# Mutating an antibody Fv against a flagella cluster protein

The starting design was an antibody Fv, made of a heavy (VH) and a light (VL) variable domain, modeled against a flagella cluster protein.

Target sequence: METLGDGDGPIDVHDYRHGLKLLKETRETSHWANKRGYACPACGKPFEQLFISEKTDNTFTPSSVTPFCIRHEPDRILMFRH

Starting design: VH: QVQLQESGPGLVAPSQSLSITCTVSGFFLSTSIMNWVRQPPGKGLEWLGMIYSKDKKYYNSALKSRLSISKDNSKSQVFLKMNSLHTDDTARYYCARLVPIAFDYWGQGTTLTVSS VL: DIVLTQSPASLSASVGETVTITCRASGNIEDYLAWYQQKQGKSPQLLVYYADDLEDGVPSRFSGSGSGTQYSLKINSLQPEDFGSYYCQHAATDVITFGGGTKLEIK

A model of the two together, with the target as the first chain:
Amino acid sequence: METLGDGDGPIDVHDYRHGLKLLKETRETSHWANKRGYACPACGKPFEQLFISEKTDNTFTPSSVTPFCIRHEPDRILMFRH
Amino acid sequence: QVQLQESGPGLVAPSQSLSITCTVSGFFLSTSIMNWVRQPPGKGLEWLGMIYSKDKKYYNSALKSRLSISKDNSKSQVFLKMNSLHTDDTARYYCARLVPIAFDYWGQGTTLTVSS
Amino acid sequence: DIVLTQSPASLSASVGETVTITCRASGNIEDYLAWYQQKQGKSPQLLVYYADDLEDGVPSRFSGSGSGTQYSLKINSLQPEDFGSYYCQHAATDVITFGGGTKLEIK
Repeated sequence: METLGDGDGPIDVHDYRHGLKLLKETRETSHWANKRGYACPACGKPFEQLFISEKTDNTFTPSSVTPFCIRHEPDRILMFRH
Repeated sequence: QVQLQESGPGLVAPSQSLSITCTVSGFFLSTSIMNWVRQPPGKGLEWLGMIYSKDKKYYNSALKSRLSISKDNSKSQVFLKMNSLHTDDTARYYCARLVPIAFDYWGQGTTLTVSS
Repeated sequence: DIVLTQSPASLSASVGETVTITCRASGNIEDYLAWYQQKQGKSPQLLVYYADDLEDGVPSRFSGSGSGTQYSLKINSLQPEDFGSYYCQHAATDVITFGGGTKLEIK
């Protein structure tokens, strides 16, 4: 099982293009589906969707009790929904 | 809204070089994989190469020695250069975005004619 | 490099018919296959990706199938707007290739 990312550097989603599907994008955000079961870098479990945002303010509405993980990079956040 | 627009010289003599620019808007060029594809008149699509977000490049194996792809993220531009042109290089040239295994957005293309 | 062999090269069919176009890869491409429609004088338009996932806005009469080295695009109940050229494309490696194309003409 391959983990998204390779350590403490910013994640380049294009290194994982064979298993991530772009669902939606705006100028500052993108939503991705995990087609290959990549593991979340924060918790080690497969995630279902990845949200990437360069916005200052972000709002998330939980749809389940399943945890989500947030990774903060210098100019953006990554949110892994499980 | 996503837009890709190619611009190029239109007509070039054999043995000269081609430079085509793709100007993009509406998405993250710095996090995208951009591609060049050409189509000779009445013929099929031929992939020329791509550039990853961190400037790693891959080229059509048969054309690799004549191709160069680069980009300028601050100008939202991707560039194609092709040397030693032949009349067989006459085609419509497209830029396209790879996401992640398919081309979801294409420019309208620009026609190159290689003729004396 | 992986070569995609597309068949047939041309096909004549009537409105209302069902047609199937095939794409054979010279090596396993693990469903990293897409299908495109191209109308005369226009840019290609994505129909199907990951072998069988339909792009948003594409009519449900289009469907993709296959695995490994053998893939198909099926068009049920052809409409007048479906005539044009169709291409398959793989991205299983970092050297991308297209099939040779299929011209679908009205009978």

Residues are numbered sequentially along each chain rather than by an antibody scheme. Binder residues carry a VH or VL label, and unlabeled ones belong to the target. All structures were computed, and every verdict on binding is a prediction scored from a modeled interface, with nothing measured.

The Fv sat around the target loop bearing Arg17 and His18, with both CDR3 loops converging on Arg17 and VL Asp94 pairing with its charge. VH Ile33 and VH Tyr52 rested against the helical His14. Further salt bridges joined VH Arg97 to Glu25, VL Glu30 to Arg36 and VL Asp53 to Lys35.

Each mutant was built on and compared with the template, meaning the best design so far.

## 1. VH Ser32 to Thr and VH Ile33 to Phe

In CDR-H1, VH Ser32 grazed His14, while VH Ile33 lay against it. With both mutated, computed binding went down, and no reliable pose emerged. Added bulk may have crowded the helix, but the two mutations cannot be judged separately.

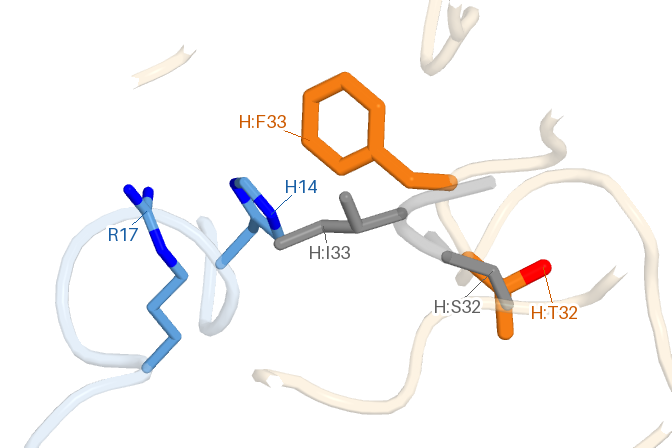
VH Ser32 to Thr and VH Ile33 to Phe near His14 and Arg17, with old side chains gray, new ones orange and target residues blue. These views use one predicted model apiece and draw its polar contacts as dashes; some don't hold up in repeat predictions, and the text doesn't count them.

## 2. VH Phe27 to Lys

VH Phe27, also in CDR-H1, made only glancing contact with Glu25. The lysine mutant scored about level with the template and was set aside. Its new side chain merely brushed Arg27 and formed no salt bridge. VH Phe28 gained contact with Glu25 and VL Ala92 a backbone hydrogen bond to His18, to no evident benefit.

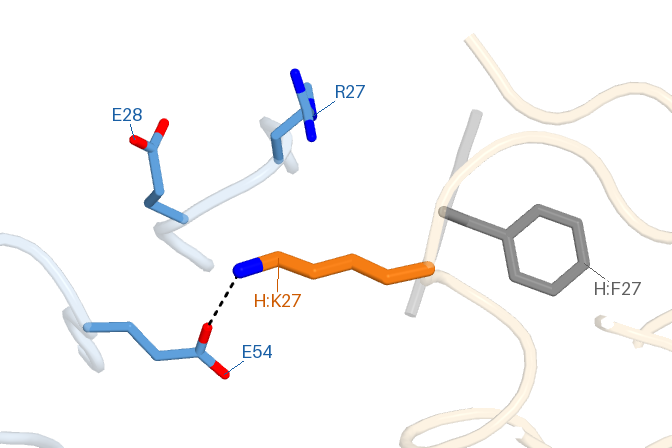
VH Phe27 to Lys with Arg27, Glu28 and Glu54, the old binder overlaid on the new pose.

## 3. VH Pro100 to Ser

In CDR-H3, VH Pro100 leaned on Arg17 and hydrogen-bonded to it through its backbone. The mutant outperformed the template in silico and replaced it.

Serine kept that bond and added hydrogen bonds to the backbones of Arg17 and Leu20. Nearby, VH Ile101 settled against His18, VL Tyr50 and VL Ala92 gained bonds to that histidine, and VL Ala91 lost its bond to Arg17. Proline has no hydrogen bond donor, so a small polar residue probably suited the loop's exposed backbone better.

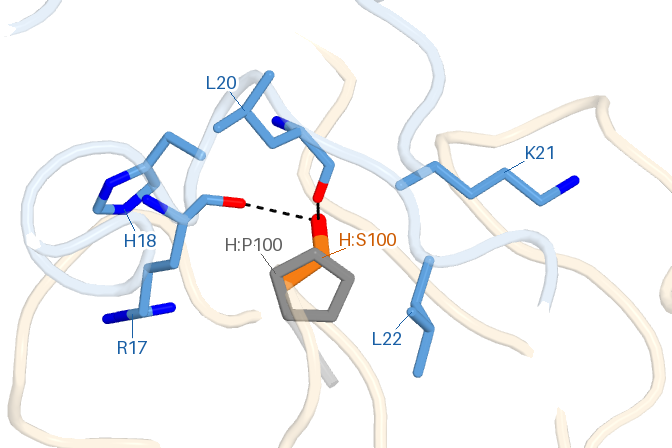
VH Pro100 to Ser beside Arg17, His18, Leu20, Lys21 and Leu22.

## 4. VH Ser32 to His

This mutation lengthened a CDR-H1 side chain that only skimmed His14. Computed binding stayed roughly unchanged, and the template kept its serine. The histidine did reach Glu25 with a hydrogen bond, but that brought no clear gain here.

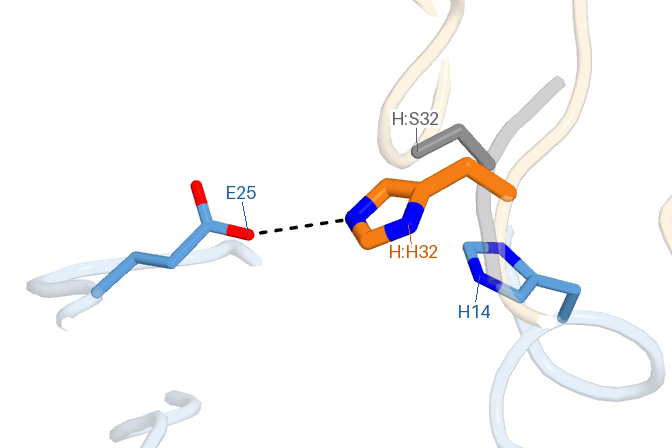
VH Ser32 to His with His14 and Glu25.

## 5. VL Glu30 to Met

In the current template, VL Glu30 of CDR-L1 was only in slight contact with Arg36. By the score, methinone was neither superior nor inferior, and it was not retained. It found no stable partner on the target, and the charge it removed had apparently contributed little.

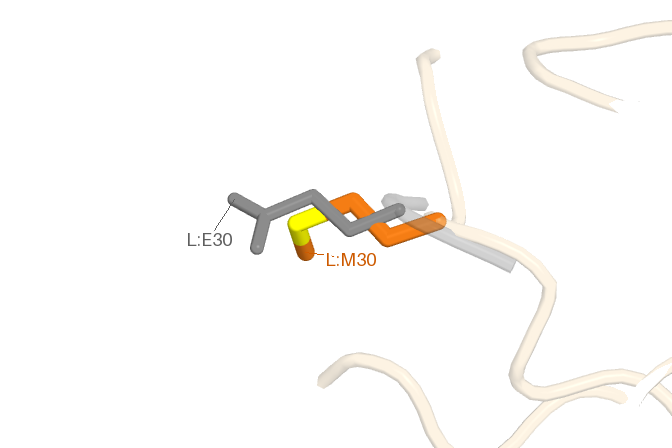
VL Glu30 to Met, with no target residue near enough to draw.

## 6. VH Ser100 to Asn

VH Ser100 was hydrogen-bonded to the backbones of Arg17 and Leu20. Asparagine underperformed in silico, so serine stayed.

The new residue gave up those bonds, lying instead against Lys21 and Leu22 and bonding to the Leu22 backbone. VL Ala91 regained its bond to Arg17, but VL Tyr50 lost contact with Lys35 and VL Ala92 its bond to His18. Polarity alone seemed insufficient: the larger amide probably could not fit where the hydroxyl had.

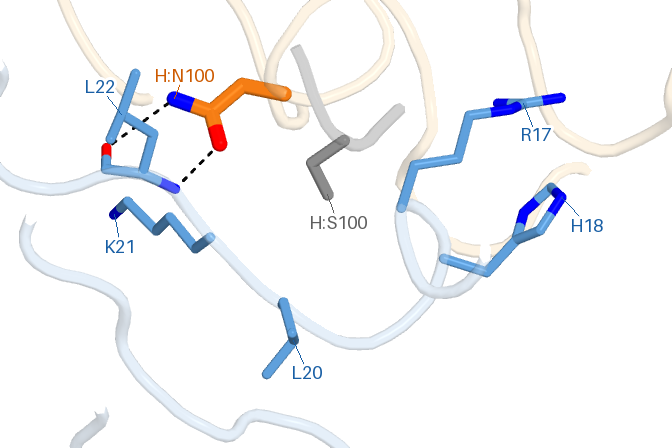
VH Ser100 to Asn alongside Arg17, His18, Leu20, Lys21 and Leu22.

## 7. VL Tyr50 to Leu

VL Tyr50 in CDR-L2 nestled against His18 and Lys35 and hydrogen-bonded to the His18 backbone. The mutant performed much like the template in silico and was not adopted. Leucine kept only a faint touch on Lys35, so the contacts do not explain why it was tolerated.

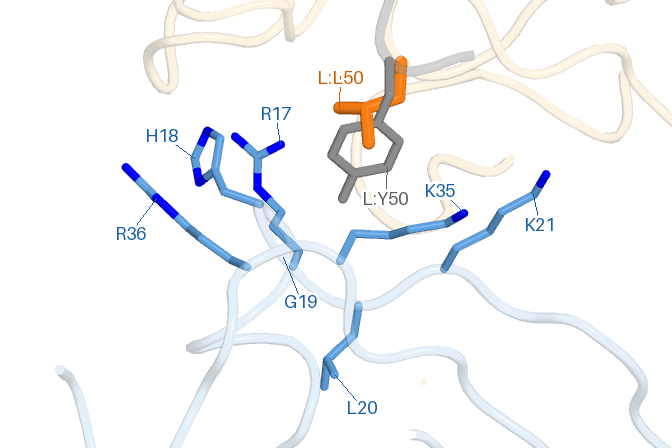
VL Tyr50 to Leu near target residues including His18, Lys21 and Lys35.

## 8. VH Met50 to Glu

VH Met50 in CDR-H2 lay at the edge of contact with Arg17. The mutant was inferior by the score and was dropped. It could not be placed on the target with confidence, which leaves the cause uncertain. A carboxylate may have been costly to bury, even near an arginine.

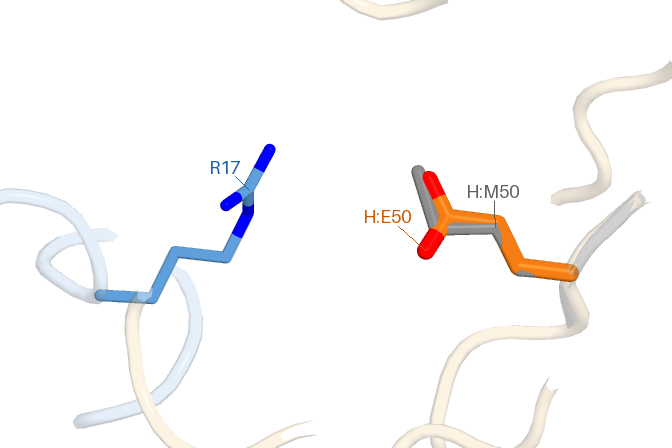
VH Met50 to Glu near Arg17, the mutant overlaid on the earlier design's pose.

## 9. VL Tyr32 to Leu

The ring of VL Tyr32, in CDR-L1, rested against both His18 and Arg36. With leucine there, computed binding went up, and this mutant became the template.

Leucine touched His18 alone. VL Ala91 recovered its backbone bond to Arg17, while VL Ala92 lost its bond to His18. The smaller hydrophobic side chain may have let the target loop seat better against CDR-L3, though the contacts offer only a partial explanation.

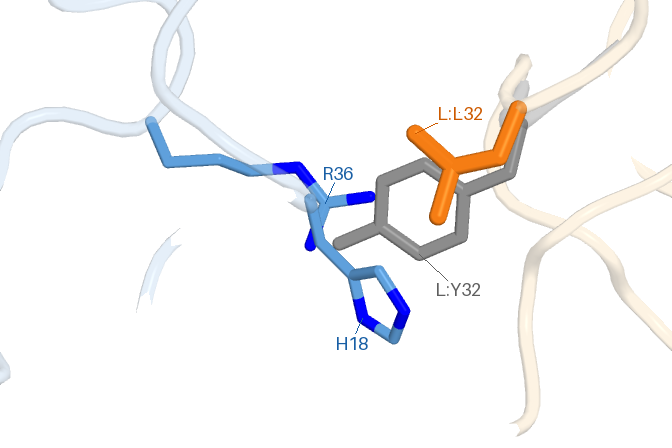
VL Tyr32 to Leu with His18 and Arg36.

## 10. VH Thr31 to His and VL Asp53 to Glu

VH Thr31 in CDR-H1 bonded to His14 through its backbone, and VL Asp53 in CDR-L2 formed salt bridges with Lys21 and Lys35. The double mutant proved superior by the score, and both mutations were carried forward.

The new residues preserved those interactions, and VL Tyr50 lost a bond to the Arg17 backbone. Glutamate's extra reach might suit the two lysines, but the contacts show no clear cause, and neither mutation can be credited alone.

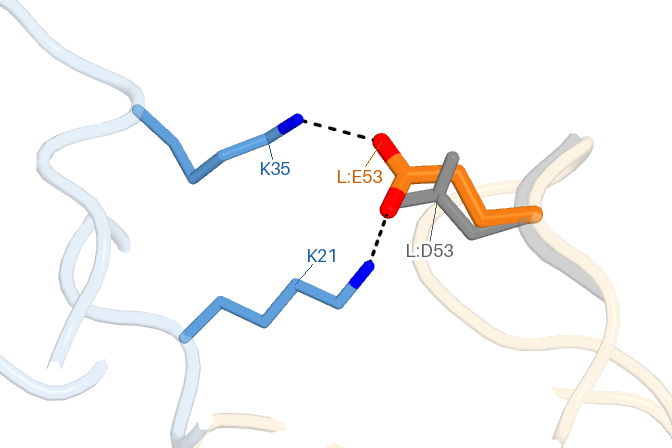
VL Asp53 to Glu with Lys21 and Lys35.

## 11. VH Tyr52 to Phe

VH Tyr52 in CDR-H2 pressed against His14 and hydrogen-bonded to Arg17. Removing its hydroxyl sent computed binding down, so tyrosine remained. The ring still met His14, but the bond to Arg17 disappeared, as did the one from VL Ala91. The hydroxyl likely helped hold the arginine in position.

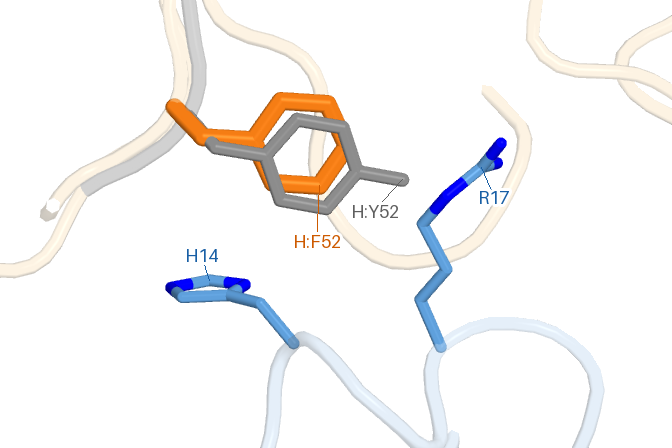
VH Tyr52 to Phe with His14 and Arg17.

## 12. VH Leu98 to Glu

VH Leu98 in CDR-H3 provided a nonpolar surface for Arg17. The mutant underperformed by a wide margin in silico and was discarded.

Glutamate did form a salt bridge with Arg17, and VH Met50 gained contact with the arginine too. However, VH Ser100, VL Ala91 and VL Thr93 all lost backbone bonds to it. The new charge probably drew Arg17 out of an arrangement worth more than the added ion pair.

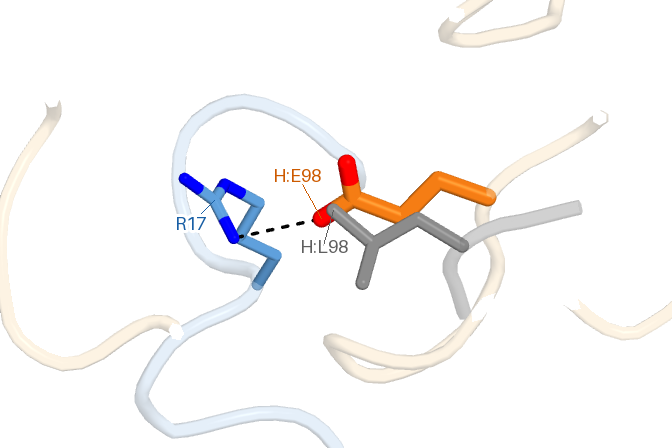
VH Leu98 to Glu beside Arg17.

## 13. VL Ala91 to Leu

VL Ala91 in CDR-L3 used its backbone to bond with Arg17 and His18. Computed binding fell sharply with leucine, and the template stood. The model gave no dependable pose. Such close backbone contact plausibly left no room for a larger side chain.

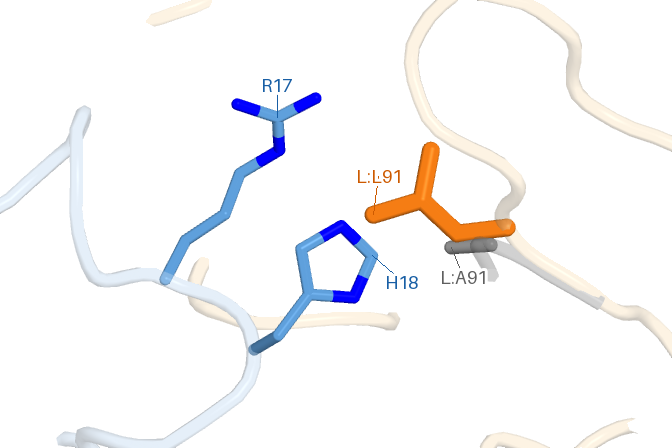
VL Ala91 to Leu with Arg17 and His18.

## 14. VH Ser32 to His

VH Ser32 still just skirted His14 when this mutation was tried again, now on a template with VH His31, VL Leu32 and VL Glu53. This time the mutant outperformed the template in silico and took its place.

Histidine hydrogen-bonded to Glu25, just as in mutant 4, so that bond alone cannot explain the difference. Its value may have depended on the intervening mutations, perhaps the adjacent VH His31.

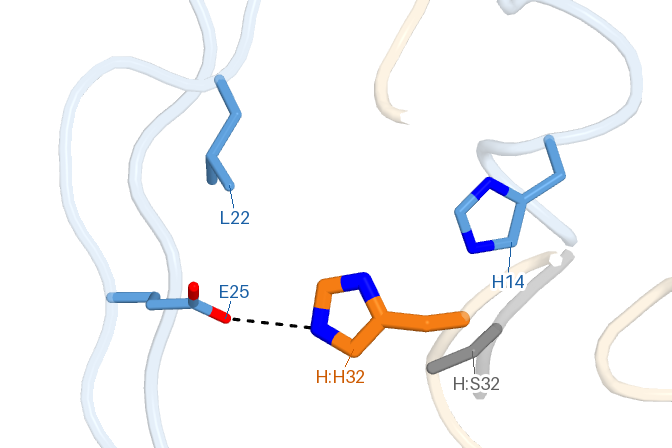
VH Ser32 to His with His14, Leu22 and Glu25.

## 15. VH Ile101 to Val

VH Ile101 in CDR-H3 sat against His18. Shortening it left computed binding about where it was, and isoleucine was kept. Valine made the same contact, suggesting that the extra carbon mattered little.

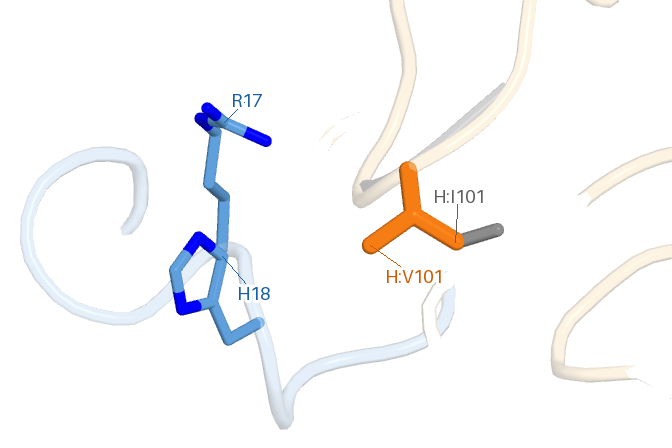
VH Ile101 to Val near Arg17 and His18.

## 16. VL Ala91 to Arg

VL Ala91 still held Arg17 and His18 through backbone bonds. The arginine mutant was far inferior by the score and was rejected.

The new side chain lay against Arg17, bringing two positive charges together. VH Tyr52, VH Leu98 and VH Ser100 each lost an interaction with Arg17, although VL Tyr50 and VL Thr93 gained bonds to it. Since neutral leucine also fared badly, bulk was probably the shared problem, with repulsion an added burden here.

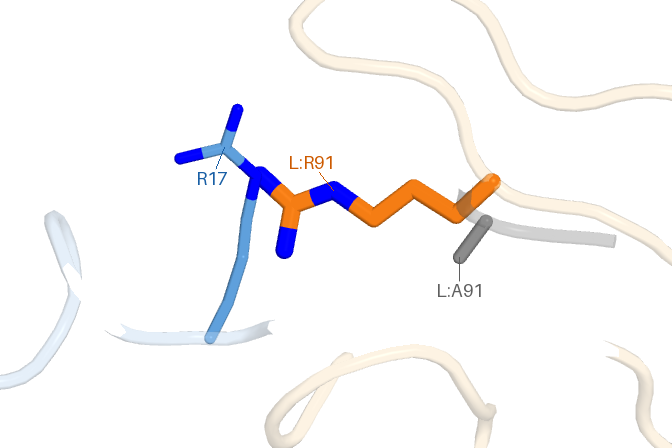
VL Ala91 to Arg beside Arg17.

## The resulting design

Mutant 14 was the best overall, with a confidently modeled interface and computed binding far above that of the start. It carried VH Thr31 to His, VH Ser32 to His, VH Pro100 to Ser, VL Tyr32 to Leu and VL Asp53 to Glu. In its model, VH His31 also hydrogen-bonded to Glu54.

Final design: VH: QVQLQESGPGLVAPSQSLSITCTVSGFFLSHHIMNWVRQPPGKGLEWLGMIYSKDKKYYNSALKSRLSISKDNSKSQVFLKMNSLHTDDTARYYCARLVSIAFDYWGQGTTLTVSS VL: DIVLTQSPASLSASVGETVTITCRASGNIEDLLAWYQQKQGKSPQLLVYYADELEDGVPSRFSGSGSGTQYSLKINSLQPEDFGSYYCQHAATDVITFGGGTKLEIK

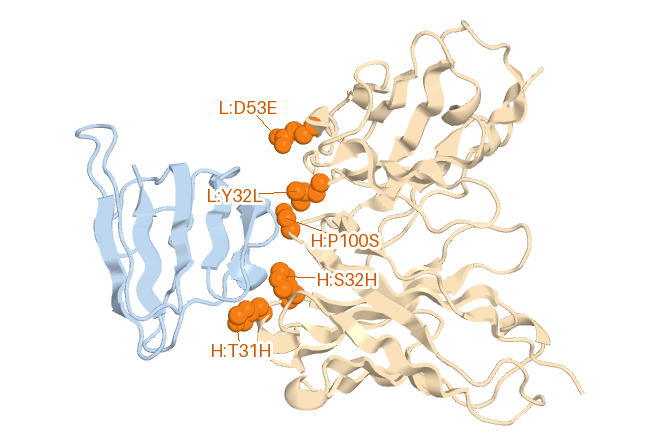
The final complex, with the target pale blue, the binder pale orange and side chains that differ from the start as orange spheres.

## What the predictions favor against this target

The predictions favored a close fit around Arg17: a small hydroxyl at VH 100, nonpolar leucine at VH 98, the tyrosine hydroxyl at VH 52 and a tiny side chain at VL 91. The backbone of VL Thr93 and the charge of VL Asp94 completed this site. Beside His18, they favored medium-sized aliphatic residues, namely leucine at VL 32 and isoleucine or valine at VH 101.

Farther out, the best model covered His14 with VH Ile33 and Leu22 with VH Val99. It met Lys21 and Lys35 with an acid at VL 53, and Glu25 with VH Arg97 and VH His32, whose benefit depended on the template. VH 27, VL 30 and VL 50 each tolerated the one substitution tried.

The predictions argued against bulk at VL 91, asparagine or proline at VH 100, joint enlargement of VH 32 and VH 33, and new acids at VH 50 or VH 98. Around Arg17, preserving the hydrogen bond network appeared to matter more than adding an opposite charge.